The target is a bacterial GCN5-related N-acetyltransferase.

Target sequence: MELLIKKYDKLTLDELYALIEARIEVFIVGQIGAYQDLDFKDTESYHLLYKDGREVAAYLRIVPKGVGYDKISFGRVLVKEKYRGKQFGRLIVENAVKFITDELKEQEIKIGAQKYLEKFYESCGFKTVSDTYDVLGIEHVDMIYKL

Starting minibinder sequence: QNMFELLFKDFDMSPDEQEDVRRHLEKDAERQADAEGDDMSPEERERRRQELLRRYANSQGGSKHF

The two are predicted to dock like this:
Amino acid sequence: MELLIKKYDKLTLDELYALIEARIEVFIVGQIGAYQDLDFKDTESYHLLYKDGREVAAYLRIVPKGVGYDKISFGRVLVKEKYRGKQFGRLIVENAVKFITDELKEQEIKIGAQKYLEKFYESCGFKTVSDTYDVLGIEHVDMIYKL
Amino acid sequence: QNMFELLFKDFDMSPDEQEDVRRHLEKDAERQADAEGDDMSPEERERRRQELLRRYANSQGGSKHF
């Protein structure tokens, strides 16, 4: 297993294809309600891939400050079905926080979290900073990690 | 029950975190099935609710906005 974090323009074509395949599998094929997953933020973002050879096992996208929120963020958190049950969800979130704080030197991280993961993100050091709101029928809260 | 087990393992969740996940996903699945369900029989609605739970448990955690 290998973990990489690359800016969009440093991805190989194979890496880009694999992460898009993973997002389609989990968020479009495996989820309720089709939506446009390509939102034009990928070109400005870091992409965290946890890989088994050429296969993506888990992934998230780190969105620089000012591209989405005014603070740096991450989202598109996924574990591919083949790789479920191995703690890879926690692993990629913890590595994203470490990269953002240690490598990018950011002091705060803001996420829009699905409400059902609120306590999980609390265990990662995030704190809720908004009321609950709906996105496409799923409750969310905003949360901030602060050094 | 089994549909949540892999989710709990992937995120290394404590029992308290697991209870929170169950509660919120079941609430969200029920709300979505209600929103879709004008013409569904009770059996169709329950099948849809179970499918929604399975898909939510599979879709892992990140906001679609980011």

Every structure and every change in binding described here is predicted rather than measured.

## Variant 1: L25M, D28L

What is the expected affinity change when the binder gains L25M and D28L? A decrease from the starting design, which remains the current lead. The binder's L25 rests against the target's Y116, and its D28 lies near the target's E139. Removing that like-charge pairing looks helpful, but the variant cannot be placed reliably on the target, so its contacts offer no explanation.

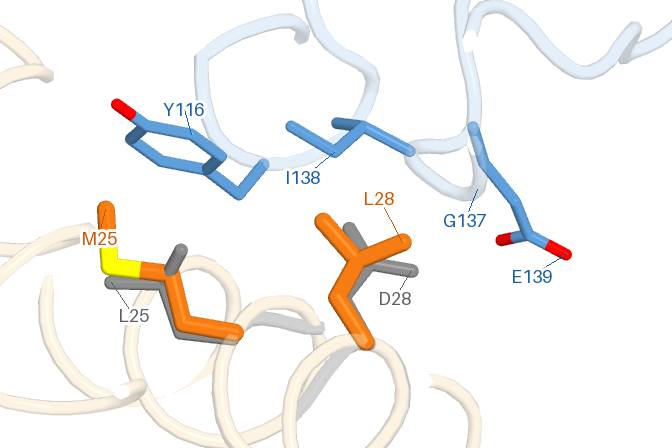
L25M and D28L, laid onto the earlier design's pose near the target's Y116 and E139, with old side chains gray, new ones orange and target residues blue. These views use one predicted model apiece and draw its polar contacts as dashes; the text follows the consensus of the predictions, so the two can differ.

## Variant 2: Q60F

How does Q60F affect affinity for the target? Predicted affinity rises sharply, and this becomes the current lead. In the loop after the binder's third helix, Q60 touches the target's L78 and R84. F60 instead nestles against the target's V77, L78, V79 and Y116. An aromatic ring probably suits this hydrophobic patch much better than a polar amide.

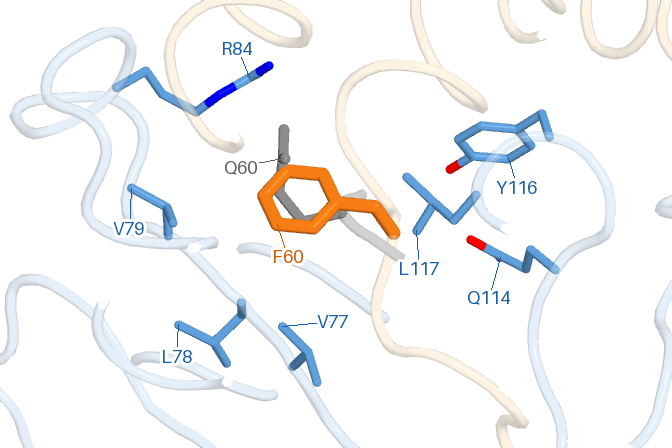
Q60F beside the target's V77, L78, V79 and Y116.

## Variant 3: H24K, S59A, F66Q

How does a variant with H24K, S59A and F66Q fare against the current lead? Far worse, by prediction. In the lead, H24 lies against the target's K115 and Y116, S59 hydrogen-bonds to its Q31, and F66 touches its Y69. No dependable complex emerges for the variant, and the three effects cannot be separated.

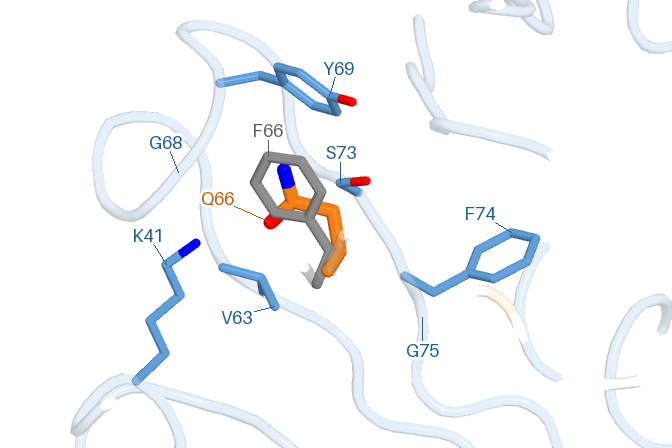
F66Q near the target's V63, Y69 and S73.

## Variant 4: D28F, S59A

What would D28F and S59A do to target engagement? Probably weaken it greatly. The binder's D28 hydrogen-bonds to the backbone of the target's E139, and S59 to the target's Q31. Neither new side chain can make such bonds, which may matter, though the variant's position is too uncertain to tell.

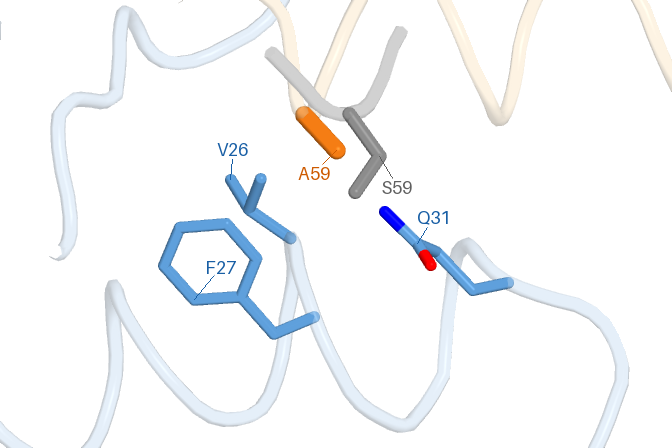
S59A near the target's V26, F27 and Q31.

## Variant 5: F11Y, R55S, A57V

True or false: with F11Y, R55S and A57V, the binder no longer binds as well as the current lead. True, it is predicted to bind less well. F11, in the first helix, touches the target's G89, L117 and F120; Y11 loses L117, perhaps because its hydroxyl suits a nonpolar site poorly. V57 drops a backbone hydrogen bond to the target's R84, while S55 adds a bond to the backbone of its I32. No one mutation can be blamed.

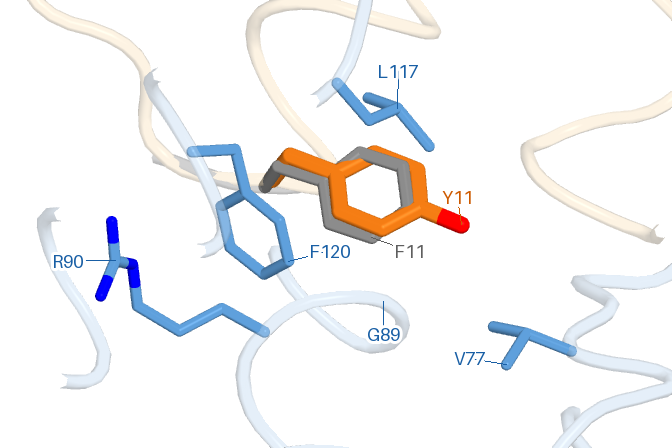
F11Y among the target's G89, L117 and F120.

## Variant 6: F66Q

Is F66Q alone worth pursuing for binding? Not for binding: the prediction is about unchanged, and the current lead stays. Like F66, the binder's Q66 touches the target's Y69 and bonds through its backbone to R61, and it also reaches V63 and S73. This terminal position seems not to need a ring, so variant 3 more likely suffered from its other mutations.

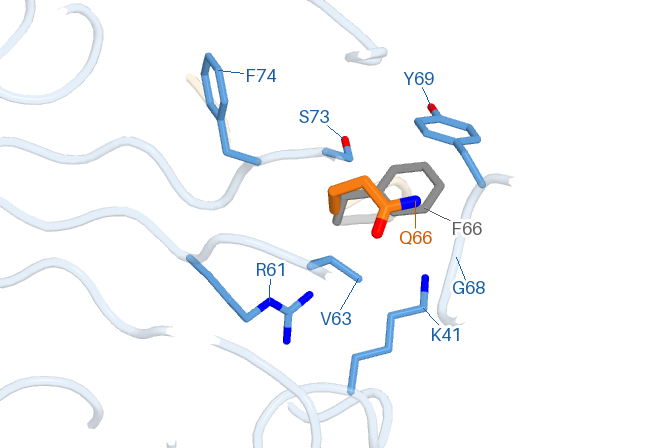
F66Q beside the target's R61, V63, Y69 and S73.

## Variant 7: M3E, R55S, K64P

What affinity change is expected from M3E, R55S and K64P? An increase, making this the current lead. P64 keeps the lysine's contact with the target's Y35 and adds L136; proline may also stiffen the binder's tail. S55 gives up the arginine's contact with the target's Q31 but hydrogen-bonds to the backbone of I32. E3 only grazes the target's R84, where M3 had no lasting contact. The gain belongs to the set.

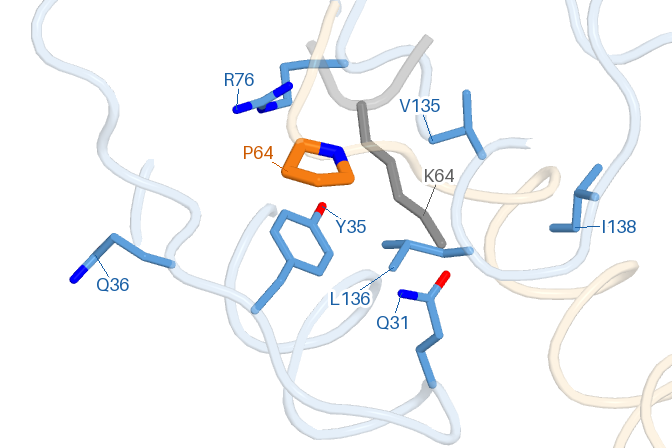
K64P near the target's Y35, V135 and L136.

## Variant 8: L25V, F60L, S63K

What is the effect of L25V, F60L and S63K on affinity? Computed affinity falls steeply. L60 still touches the target's L78 and V79 but no longer V77, suggesting that it fills the patch less fully than F60. K63 trades a backbone hydrogen bond to the target's R76 for contact with H140, and V25 still meets the target's Y116. Any of the three could contribute.

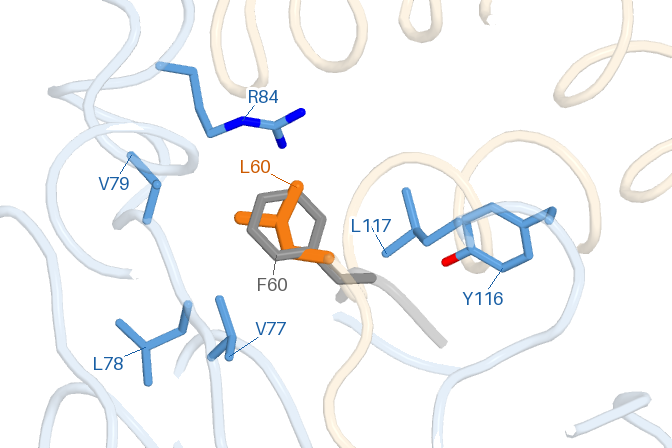
F60L beside the target's V77, L78, V79 and R84.

## Variant 9: V21A

Briefly, how does the V21A variant compare with the current lead? It is predicted to fare about equally and is not carried forward. In the binder's second helix, alanine touches the target's Y116 as valine does, so the extra bulk appears dispensable.

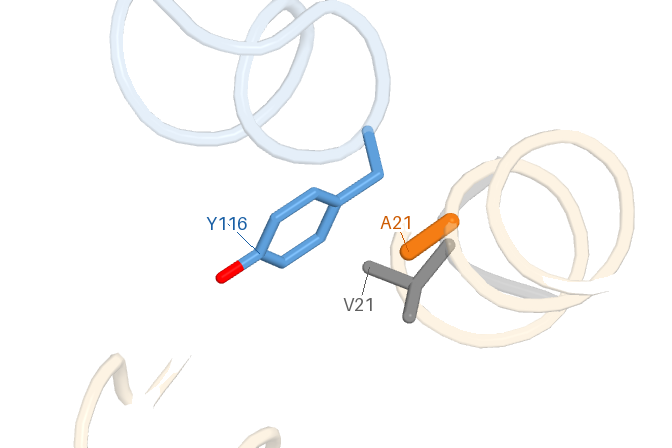
V21A beside the target's Y116.

## Variant 10: G61S, F66V

What follows for target engagement from G61S and F66V? Probably stronger engagement, and this becomes the current lead. The binder's G61 bonds through its backbone to the target's Q114 and Y116. S61 instead touches the target's F27 and R76 and pairs backbone to backbone with R76 and V77. V66 keeps the target's Y69 while exchanging G112, Y133 and H140 for R61, V63 and S73. The loop may be better seated, but neither mutation is tested alone.

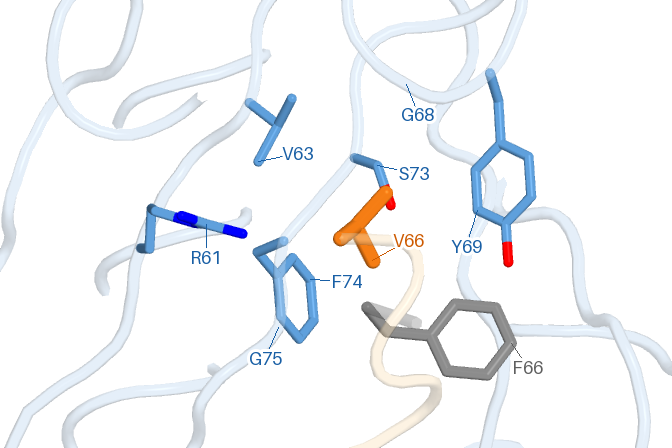
F66V near the target's R61, V63, Y69 and S73.

## Variant 11: H24K

True or false: H24K alone leaves the binder behind the current lead. True, predicted binding is far weaker. The binder's H24 lies against the target's K115 and Y116. Lysine removes a ring and may bring positive charge close to K115, though this is inference, since the modelled placement is unreliable. This mutation could account for variant 3.

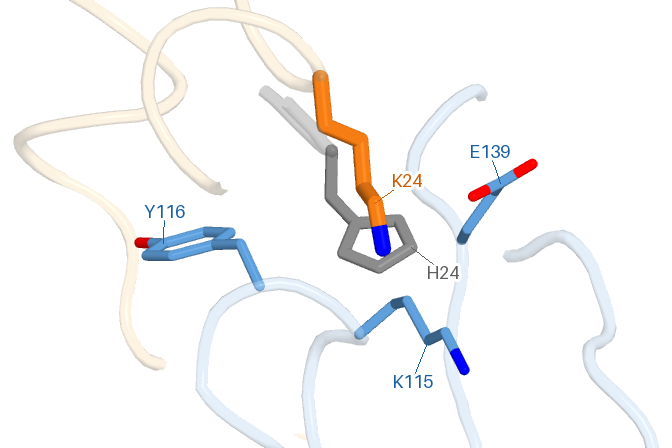
H24K near the target's K115, Y116 and E139.

## Variant 12: D28F

Is D28F by itself worth pursuing? No, it is expected to bind far worse. F28 touches the target's I138 and E139 but lacks the aspartate's hydrogen bond to the E139 backbone, and the binder's K27 loses its salt bridge to E139. These polar links seem to outweigh any relief from removing a like charge.

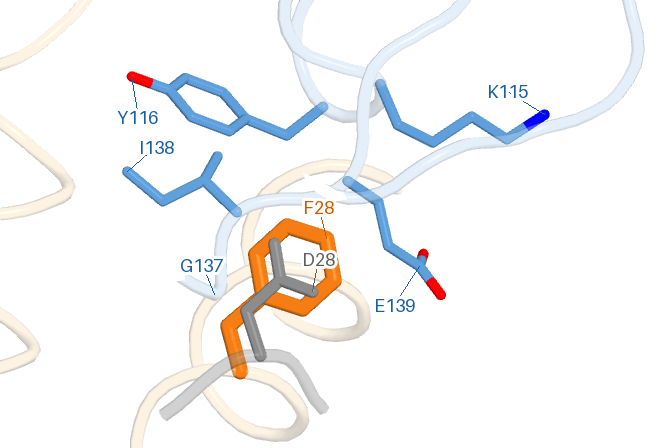
D28F beside the target's I138 and E139.

## Variant 13: D10A, S59N, P64Y

How is affinity expected to change with D10A, S59N and P64Y? A large decrease. A10 keeps backbone bonds to the target's G89 and R90 but loses the aspartate's salt bridge to R84 and its bond to the G85 backbone. N59 adds hydrogen bonds to the target's Q31 and Q114. Y64 adds the target's L136 but loses proline's backbone bond to R76. Losing the acid is a plausible cause, though not an isolated one.

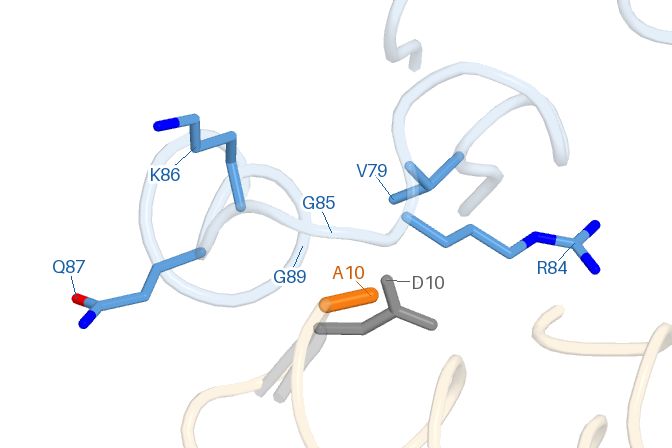
D10A near the target's R84, G85 and G89.

## Variant 14: E17Q, D28F

How do E17Q and D28F together affect affinity? Modelled affinity drops markedly. Q17 stays against the target's K119 and adds a bond to its backbone. F28 again lacks the bond to the target's E139, and the binder's R31 loses its salt bridge to the target's D134. Since D28F is so costly alone, this says little about E17Q.

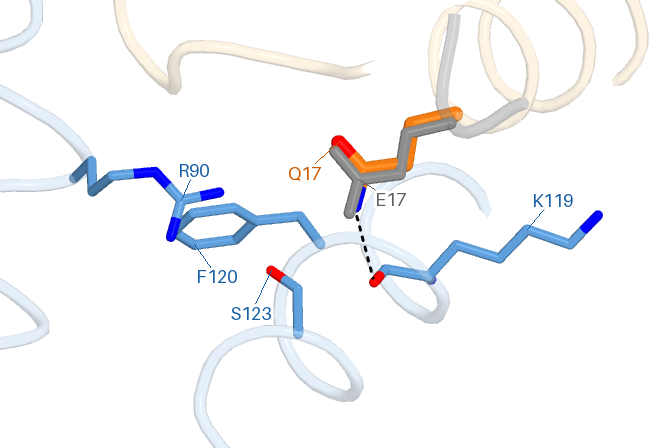
E17Q near the target's K119, F120 and S123.

## Variant 15: L25Q, Y56G

In short, how does a variant with L25Q and Y56G fare against the current lead? Far worse in the prediction, with no trustworthy binding arrangement. The binder's L25 touches the target's Y116, and Y56 covers its G137 and I138. Glutamine makes the first contact polar, while glycine removes a ring and may loosen the third helix. Either could be responsible.

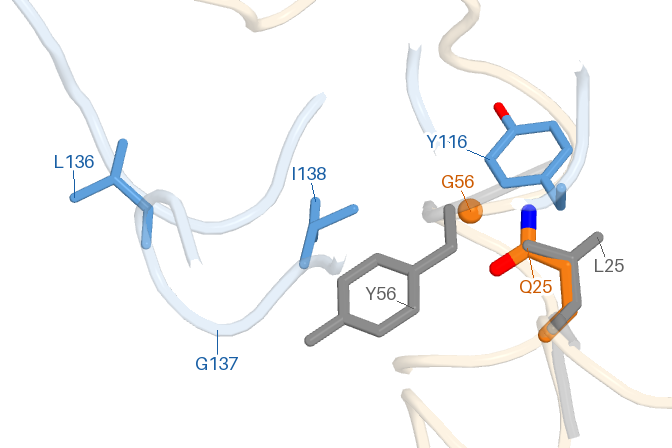
L25Q and Y56G near the target's Y116, G137 and I138.

## Variant 16: N58R, S59A

What do N58R and S59A mean for target engagement? Probably weaker engagement. The binder's N58 hydrogen-bonds to the target's R84, whereas R58 sets a like charge beside it. A59 keeps the serine's backbone bonds to the target's Q114 and Y116 and adds contact with F27 and Q31. Repulsion is the likelier explanation, but the two effects are not separated.

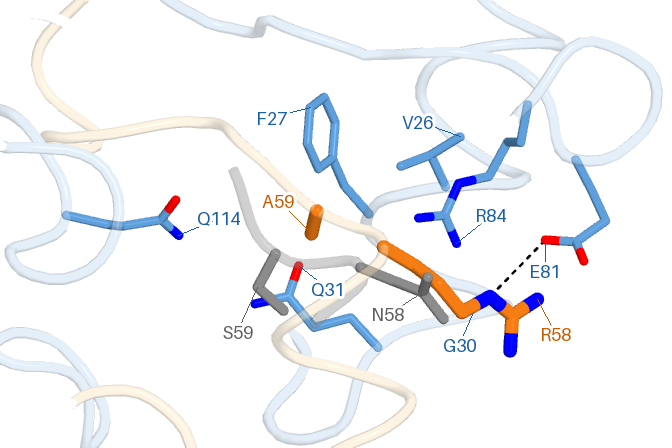
N58R and S59A near the target's F27, Q31, R84 and Q114.

## Variant 17: D10Y, H24Q, Y56M

True or false: with D10Y, H24Q and Y56M, the binder falls short of the current lead. True, and by a wide predicted margin. The mutations remove the acid facing the target's R84, the ring against its Y116 and the ring over its I138. The model settles on no clear complex, so the loss cannot be apportioned.

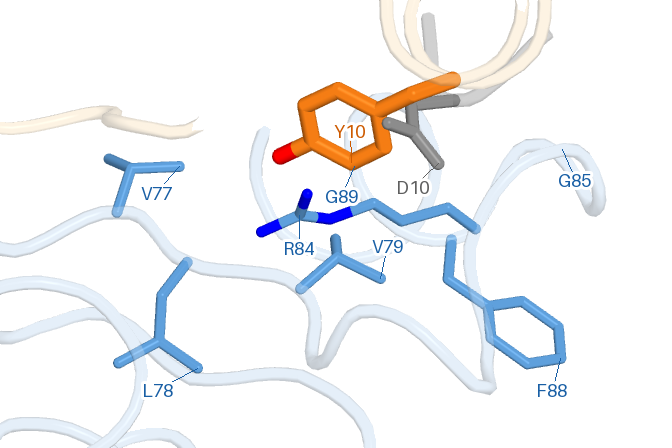
D10Y near the target's V79, R84, G85 and G89.

## Variant 18: L25F

Is the L25F variant worth pursuing? No, its predicted binding is far worse. The binder's L25 rests on the target's Y116, and a second ring might seem a natural partner, yet the variant finds no convincing position. Every variant replacing L25 scores below its lead, so leucine's particular shape may matter, although only this one changes it alone.

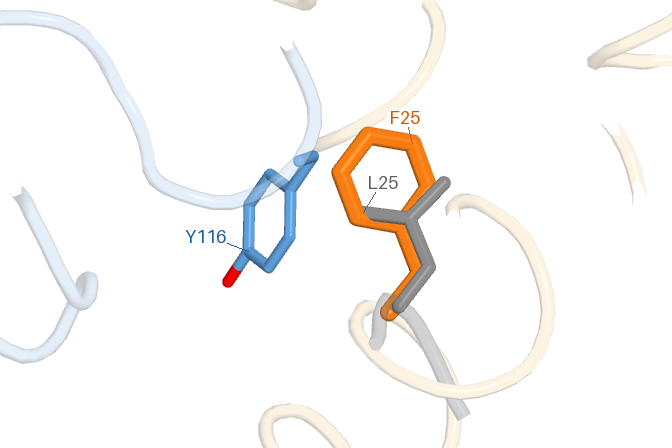
L25F beside the target's Y116.

## The overall best design

Which design comes out best? Variant 10, which carries M3E, R55S, Q60F, G61S, K64P and F66V. It is predicted to bind far better than the starting design, with a confidently modelled interface.

Final sequence: QNEFELLFKDFDMSPDEQEDVRRHLEKDAERQADAEGDDMSPEERERRRQELLRSYANSFSGSPHV

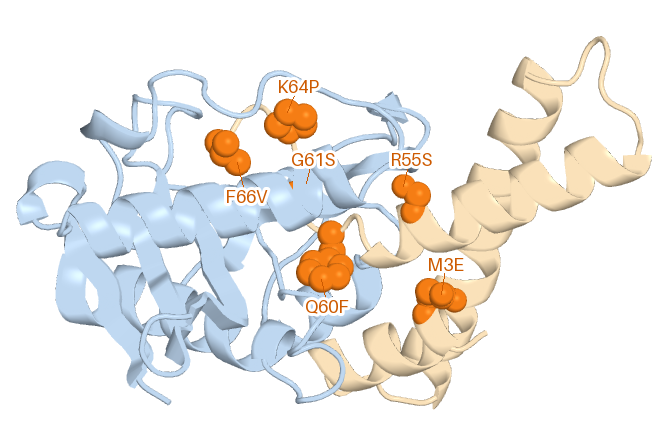
The final complex, with the target pale blue, the binder pale orange and side chains that differ from the start as orange spheres.

## What the target wants

What do the predictions favor in a binder? The clearest single-mutation evidence supports phenylalanine at binder position 60, against the target's V77, L78 and V79. It also supports keeping H24 and L25 against the target's Y116, and D28 bonded to the backbone of the target's E139, with the binder's K27 and R31 forming salt bridges nearby.

Combined mutations suggest, less firmly, an acid at binder position 10 and a neutral hydrogen-bonding residue at 58, both facing the target's R84. They also favor nonpolar F11 by the target's F120, aromatic Y56 over its I138, and compact S55, S61 and P64. Binder position 21 tolerates alanine, and 66 accepts phenylalanine, glutamine or valine.

The predictions argue against phenylalanine at binder position 25 or 28, lysine at 24 beside the target's K115, and probably arginine at 58 beside its R84.